Substitutions in a minibinder against a TonB C-terminal domain-containing protein

The starting design is a 68-residue minibinder that lays two helices against a TonB C-terminal domain-containing protein from an Acidobacteriota bacterium. Nothing here is measured: all structures and effects on binding are computed.

Target sequence: MEVVPEYWHKYFAELEGHPDNSSNTTEKLYYIRPGNGVSAPHPSFDPEPEYSEAARQLKYQGTVVLSLVVDPAGTTRDLQITNPVGLGLDEKAIHAVKMWKFEPGMKDGVAVPISLHVEFGFRLY

Starting design: QKFTFKELQIMREILDRAVEEVLENKDSPDADEELKILNKMMEMWQKDIKEANRRRFRRNSKKRAVKQ

Predicted starting complex, target first:
Amino acid sequence: MEVVPEYWHKYFAELEGHPDNSSNTTEKLYYIRPGNGVSAPHPSFDPEPEYSEAARQLKYQGTVVLSLVVDPAGTTRDLQITNPVGLGLDEKAIHAVKMWKFEPGMKDGVAVPISLHVEFGFRLY
Amino acid sequence: QKFTFKELQIMREILDRAVEEVLENKDSPDADEELKILNKMMEMWQKDIKEANRRRFRRNSKKRAVKQ
Repeated sequence: MEVVPEYWHKYFAELEGHPDNSSNTTEKLYYIRPGNGVSAPHPSFDPEPEYSEAARQLKYQGTVVLSLVVDPAGTTRDLQITNPVGLGLDEKAIHAVKMWKFEPGMKDGVAVPISLHVEFGFRLY
Repeated sequence: QKFTFKELQIMREILDRAVEEVLENKDSPDADEELKILNKMMEMWQKDIKEANRRRFRRNSKKRAVKQ
């Protein structure tokens, strides 16, 4: 039997009301909002996730949503599932996002860590 | 009756394993029917996940109202 991945475990723990604060969060995180002076990070390397073979064979579809932080160096961290789909698709989305690189977001000319969500619509045509 | 969060987690583990086992034996005469049933169950599971997310929000709102 395949064990539920670590990210799935965190998601269900949060549903039970036991949020997993995996790090000391004294860091100030920024969010992109109209008029708040924060410029968006821009992807510079963002490979698309692969379809899992099982989901491909069943034509199983869904939208995986992850939250993450783009740090001032343009790398991703603090990945969390906010909407799981199953059948290996969540793992494919996480694998892809771990490789992504960004031009970092800015506030007053300074690169800042930005929290954002990414949606992966797994569809077969 | 709604499923608990633990039940939804276990259901997903069972569904994923069952799909893999049927795919390993696709020549079985029942394979196509089993995959259709599993696919439907997985779609229902996605609906239950959306409901569970909504319940989490409603639960937090009720706690705030009680404090007032």

At one end of the interface, binder V19, L23 and L35 gather around L58 on a target helix, and binder D16 hydrogen-bonds to the backbone of target L87. In the middle, binder M42 and Q46 meet target Y60, while binder W45 and I49 rest on the loop carrying target P84. At the other end, binder F5, L8, Q9, A52 and R56 cover the target's N-terminal region around F12 and L15.

Step 1. R12W/L23M/I49Y gives a large predicted loss relative to the starting design. Originally, binder R12 lies against target W8 and G86, binder L23 against target A54, Q57 and L58, and binder I49 against target Y11, F12 and P84. The variant cannot be placed reliably, so its contacts are unknown. The added rings may crowd the interface, but no single substitution can be blamed, and the starting design remains the working design.

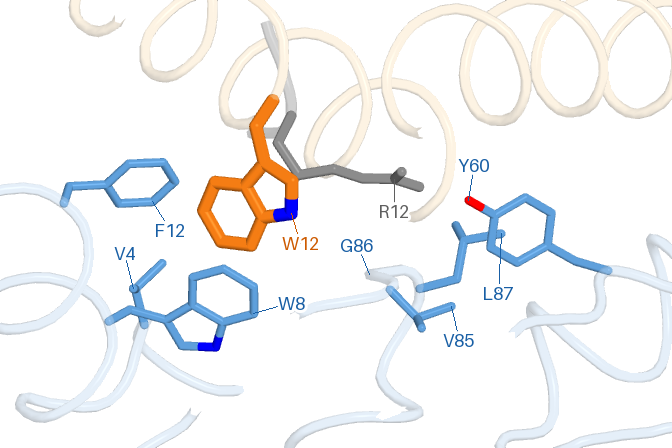
R12W near target W8 and G86, with the old side chain in gray, the new one in orange and target residues in blue. Only one of the repeated predictions is pictured each time, with dashes for its possible hydrogen bonds; some don't hold up in repeat predictions, and the text doesn't count them.

Step 2. L23G makes predicted affinity much lower. The leucine on binder helix 1 covers target A54, Q57 and L58, whereas glycine makes no lasting contact. The binder shifts, and its D16 loses hold of target L87. Removing a hydrophobic side chain is the likely cost, perhaps compounded by glycine's tendency to loosen helices.

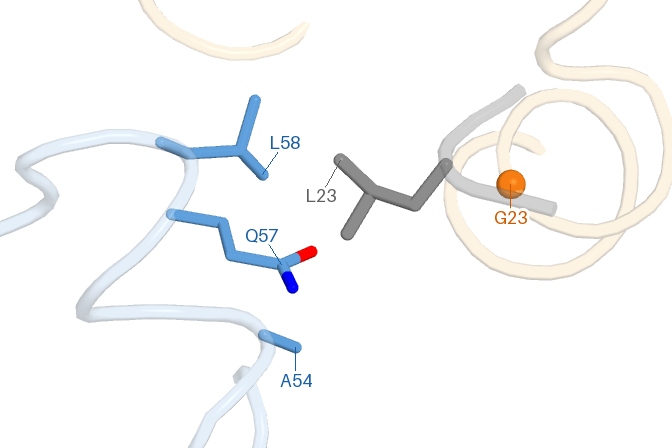
L23G beside target A54, Q57 and L58.

Step 3. F5K/Q9H/V19W, all in helix 1, is strongly disfavored by the calculation. In the working design, binder F5 contacts target L15 and E16, binder Q9 contacts target F12, and binder V19 sits against target L58 and L87. No dependable pose emerges for the variant. Tryptophan may be too large for the valine's site, although its effect cannot be separated from the others.

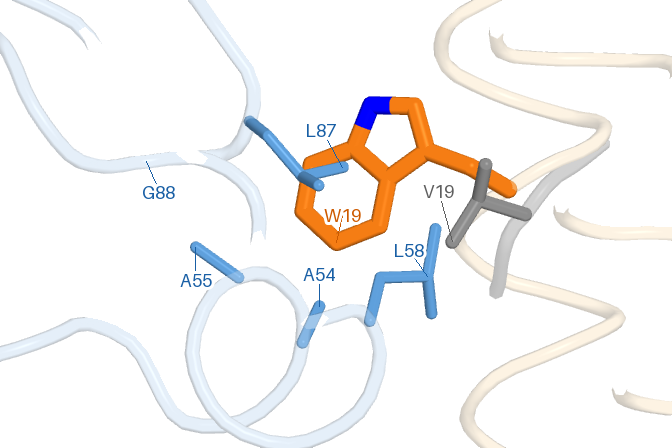
V19W, with the variant laid onto the earlier design's pose, near target A54, L58 and L87.

Step 4. L35Y is predicted to destabilize the complex. The leucine on binder helix 2 leans on target L58, but the tyrosine finds no consistent partner. The pose moves, again parting binder D16 from target L87. A branched aliphatic group seems to suit this spot better than a long ring with a polar tip.

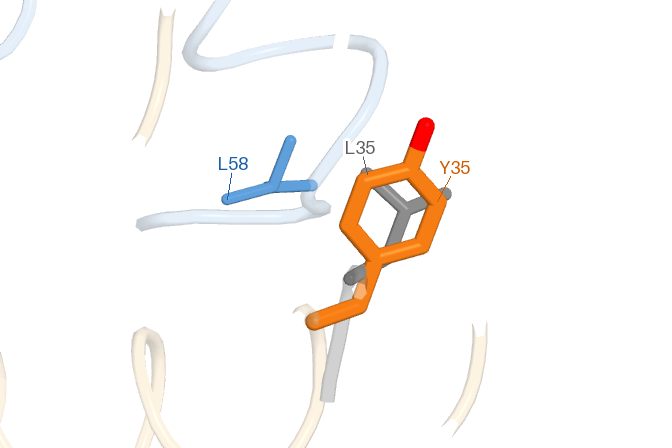
L35Y next to target L58.

Step 5. R56Q brings a predicted gain and enters the working design. The arginine on binder helix 2 hydrogen-bonds to the backbone of target E14 and touches target L15; glutamine keeps only the L15 contact. Elsewhere, target Y60 gains a hydrogen bond to the backbone of binder M42 and packs against binder E43 instead of Q46. Binder N39 trades its hydrogen bond to the target L58 backbone for packing. The benefit may come from this rearrangement, since the local contacts do not explain it.

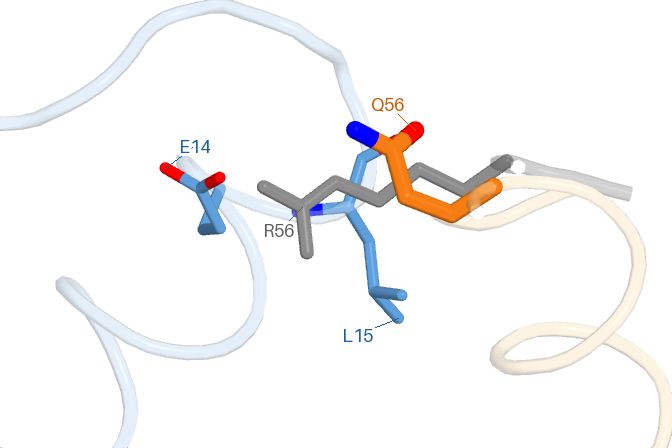
R56Q alongside target E14 and L15.

Step 6. With F5Y/Q9D/D16E, predicted affinity is higher, and all three substitutions are carried forward. The binder settles differently: its residue 5 leaves target L15 and E16 for P5, and its residue 9 leaves target F12 to graze Y7. Binder E16 holds target L87 as the aspartate does, by packing and a hydrogen bond to the backbone. Binder N53 gains a hydrogen bond to the backbone of target T82. The new seating may underlie the gain, but the share of each substitution is unresolved.

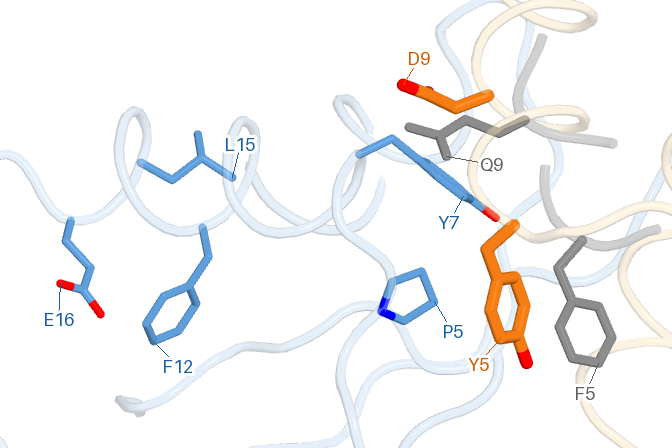
F5Y and Q9D with target P5, Y7, F12, L15 and E16.

Step 7. I49Y leaves predicted affinity essentially unchanged and is not retained. Either side chain rests on target P84, though the pose adjusts and binder Q56 reaches target F12. The position apparently has room for a ring. This hints that the other substitutions drive the loss in step 1, although the surrounding design differs.

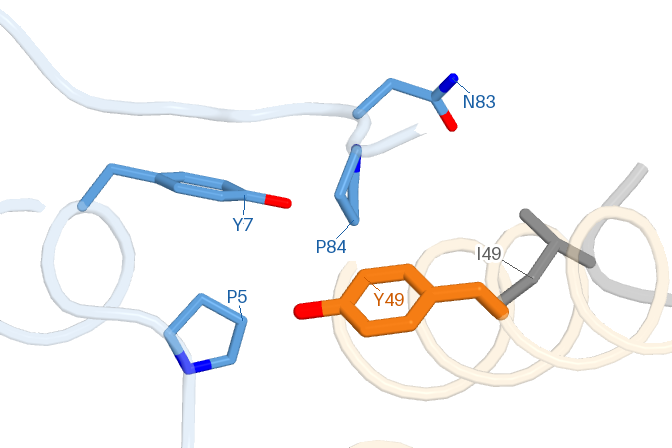
I49Y near target P5, Y7, N83 and P84.

Step 8. E43P results in a predicted loss. Both residues only brush target Y60, but the hydrogen bond between that tyrosine and the backbone of binder M42 disappears. Proline lacks the amide hydrogen a helix relies on, so it plausibly distorts helix 2 here. Even a peripheral residue can matter through its backbone.

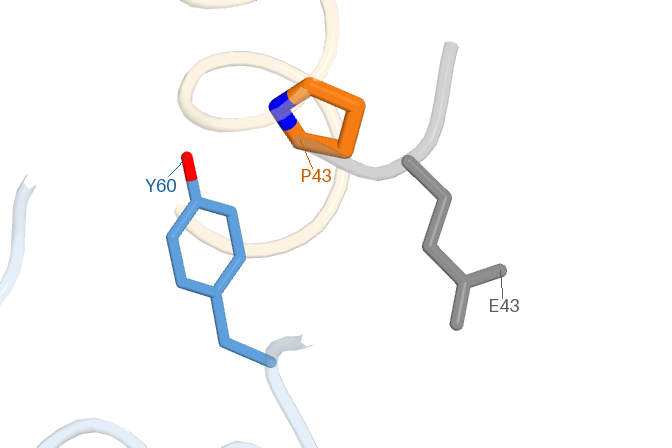
E43P beside target Y60.

Step 9. For V19L/N39S/K50H, predicted affinity is much lower. Binder L19 keeps the valine's contacts with target L58 and L87, and binder residue 39 stays marginal, losing its faint touch on target Y60. Where the lysine merely skims target N83, binder H50 packs against it and hydrogen-bonds to both N83 and the target P84 backbone. These contacts do not explain the loss, and they show that added hydrogen bonds are no guarantee of improvement.

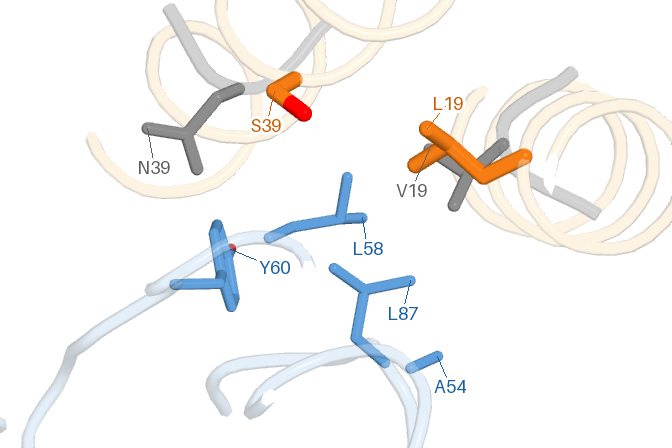
V19L and N39S among target A54, L58, Y60 and L87.

Step 10. V19D/N39H/E43I is predicted to destabilize the complex severely. Binder N39 and E43 have only glancing contacts beforehand, while binder V19 sits on target L58 and L87. The variant has no trustworthy placement. Burying a carboxylate between leucines would be costly, making V19D a reasonable suspect, but it is not tested alone.

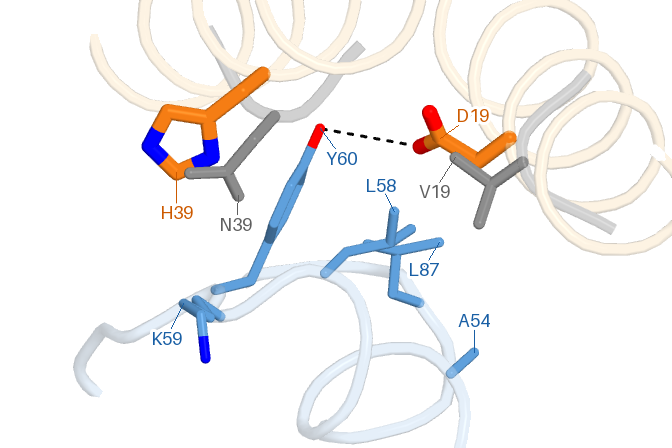
V19D and N39H with target L58, K59, Y60 and L87.

Step 11. L23Y is heavily disfavored by the calculation. The tyrosine hydrogen-bonds to target Q57 and lies against it, but gives up the leucine's packing on target A54 and L58. As the pose shifts, binder K26 loses its hydrogen bond to target Q57, and binder N53 its bond to target T82. The new polar contact appears to be a poor exchange for a close hydrophobic fit.

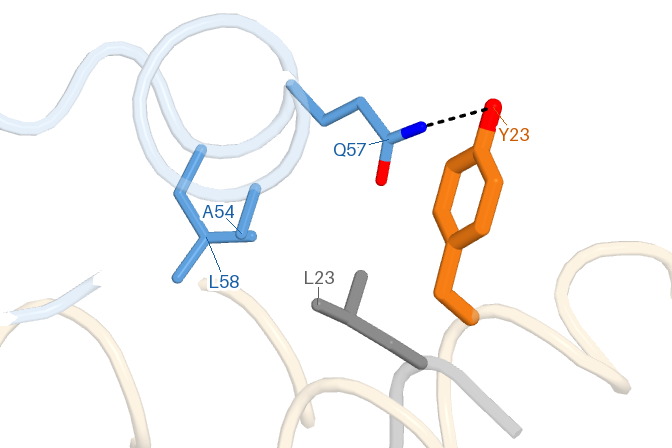
L23Y near target A54, Q57 and L58.

Step 12. W45M produces a large predicted loss. The tryptophan on binder helix 2 covers target P84 and V85, while methionine scarcely reaches target Y60 and V85. The hydrogen bond from the binder M42 backbone to target Y60 also goes. New contacts from binder R59, S61 and K63 to target Y31, H117 and E119 do not compensate. A thin, flexible chain probably cannot replace the broad indole face.

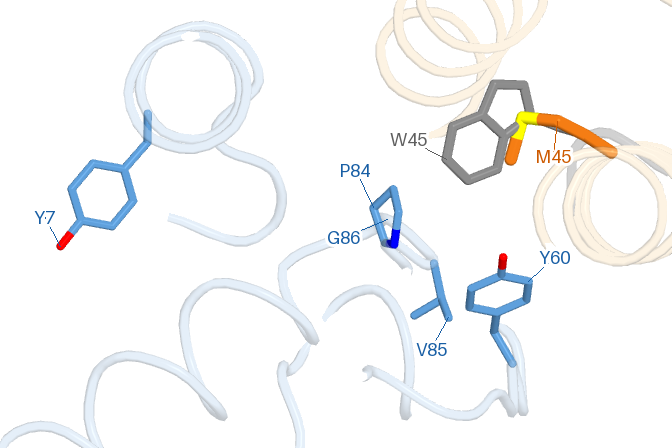
W45M with target Y60, P84 and V85.

Step 13. E16P in the binder lowers predicted affinity. Proline still touches target L87 but cannot make the glutamate's hydrogen bond to its backbone. Further along helix 1, binder V19 loses target L87, and binder L23 loses target A54 and L58, although binder Y5 and L8 gain contacts in the target's N-terminal region. This pattern suggests a distorted helix as well as a missing bond.

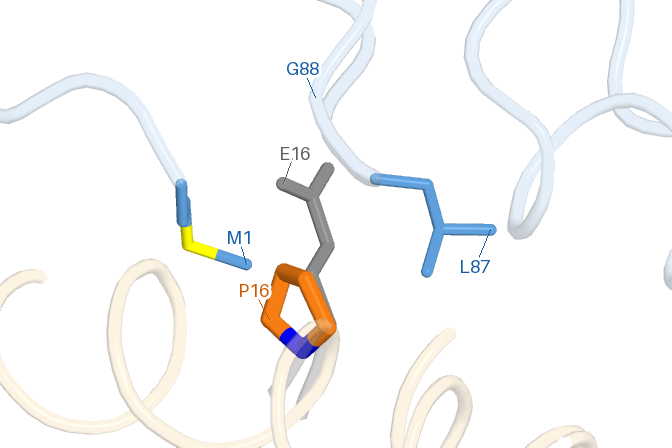
E16P, with the old binder laid onto the new pose, near target M1, L87 and G88.

Step 14. N39E is favored by the calculation and joins the working design. The asparagine on binder helix 2 is only just in reach of target L58 and Y60, whereas glutamate packs against both, probably helped by its extra methylene. The pose shifts, bringing binder I49 onto target W8 and breaking the bond between the binder M42 backbone and target Y60. Target K59 is nearby, but no salt bridge is seen.

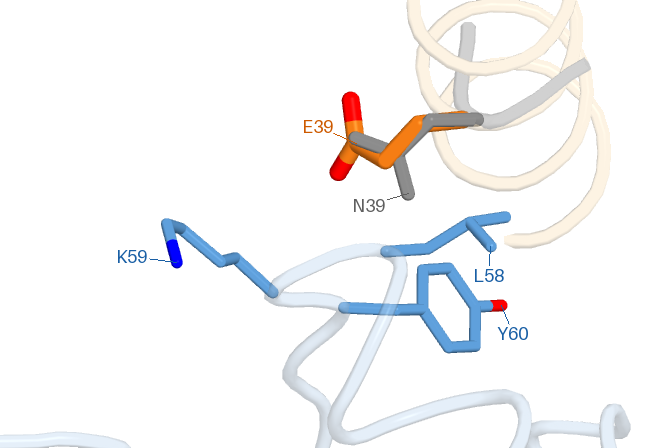
N39E beside target L58, K59 and Y60.

Step 15. Q56F leads to a predicted loss. In the current pose, binder Q56 lies against target E2 and hydrogen-bonds to its backbone. Phenylalanine cannot form that bond and makes no persistent contact. The binder moves, restoring the bond from its M42 to target Y60 but pulling its Y5 off target E2 and V4. A neutral polar side chain seems better suited here than either the ring or the original arginine.

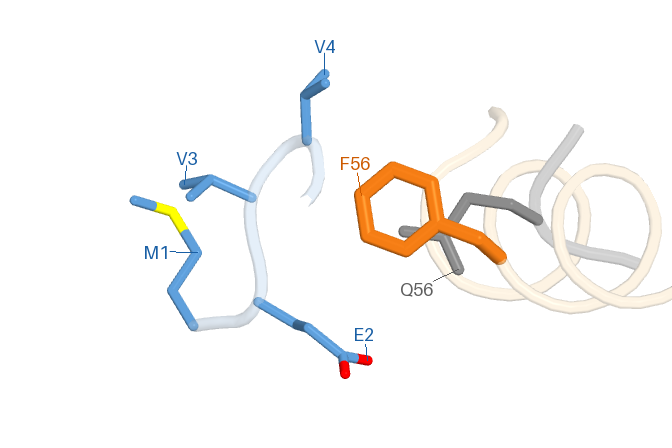
Q56F near target M1, E2, V3 and V4.

Step 16. Predicted affinity is far lower with T4L/Y5H/W45M. Beforehand, binder T4, in a loop, grazes target E2; binder Y5 lies among target E2, V4, P5 and W8; and binder W45 covers target P84 and V85. The variant's pose is too uncertain to interpret. Given step 12, W45M could account for the loss, so little can be concluded about the other two substitutions.

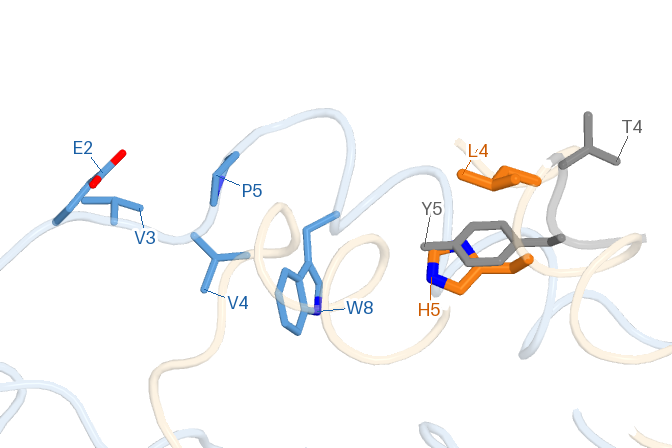
Y5H and T4L with target E2, V4, P5 and W8.

Step 17. L23Q is predicted to destabilize the complex greatly. Glutamine preserves packing on target A54 and L58 and adds hydrogen bonds to target Q57 and the A54 backbone. However, the pose changes, with binder Y5 leaving target E2 and V4 for F12 and L15. The local contacts alone do not explain the loss; the cost of stripping water from an amide may outweigh its new bonds. Together with glycine and tyrosine, this suggests that the site needs both leucine's shape and its nonpolar character.

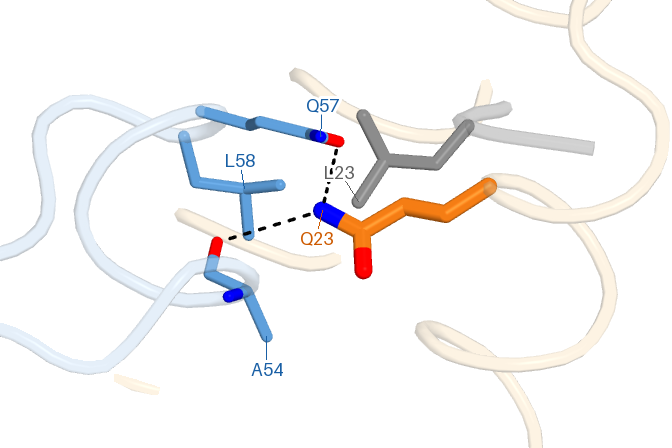
L23Q against target A54, Q57 and L58.

The best design overall is the working design from step 14, carrying F5Y/Q9D/D16E/N39E/R56Q. Its predicted affinity is much higher than that of the starting design, and its interface is modelled with confidence.

Final design: QKFTYKELDIMREILERAVEEVLENKDSPDADEELKILEKMMEMWQKDIKEANRRQFRRNSKKRAVKQ

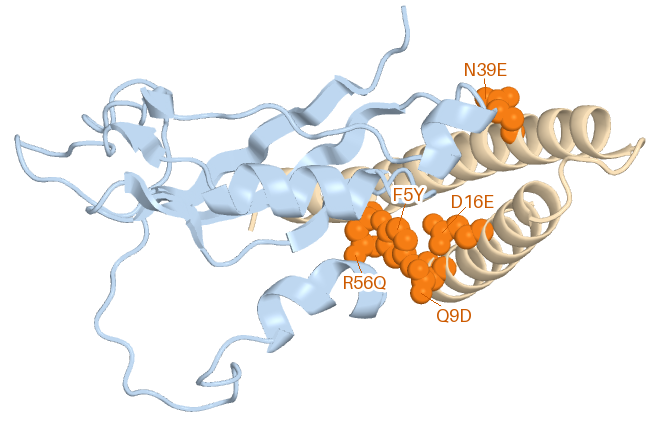
The final complex, with the target in pale blue, the binder in pale orange and side chains that differ from the start as orange spheres.

Against this target, the predictions favor a hydrophobic core with polar support. Binder L23 and L35 are best left as leucines around target L58, and binder W45 as a broad aromatic over target P84 and V85. Compact V19 suits target L58 and L87, although its replacements are tested only in combinations. Binder position 49 accepts isoleucine or tyrosine.

Around that core, the calculation favors binder E39 reaching target L58 and Y60, next to binder M42 and Q46, and binder Q56 as a neutral hydrogen-bonding residue. Binder Y5, D9 and E16 are favored as a set, with the tyrosine against the target's N-terminus and the glutamate bonded to the backbone of target L87. The predictions disfavor proline within the helices, a slimmer side chain at binder position 45, the aromatic replacements tried at 23, 35 and 56, and exchanging the leucine at 23 for glycine or a hydrogen-bonding residue.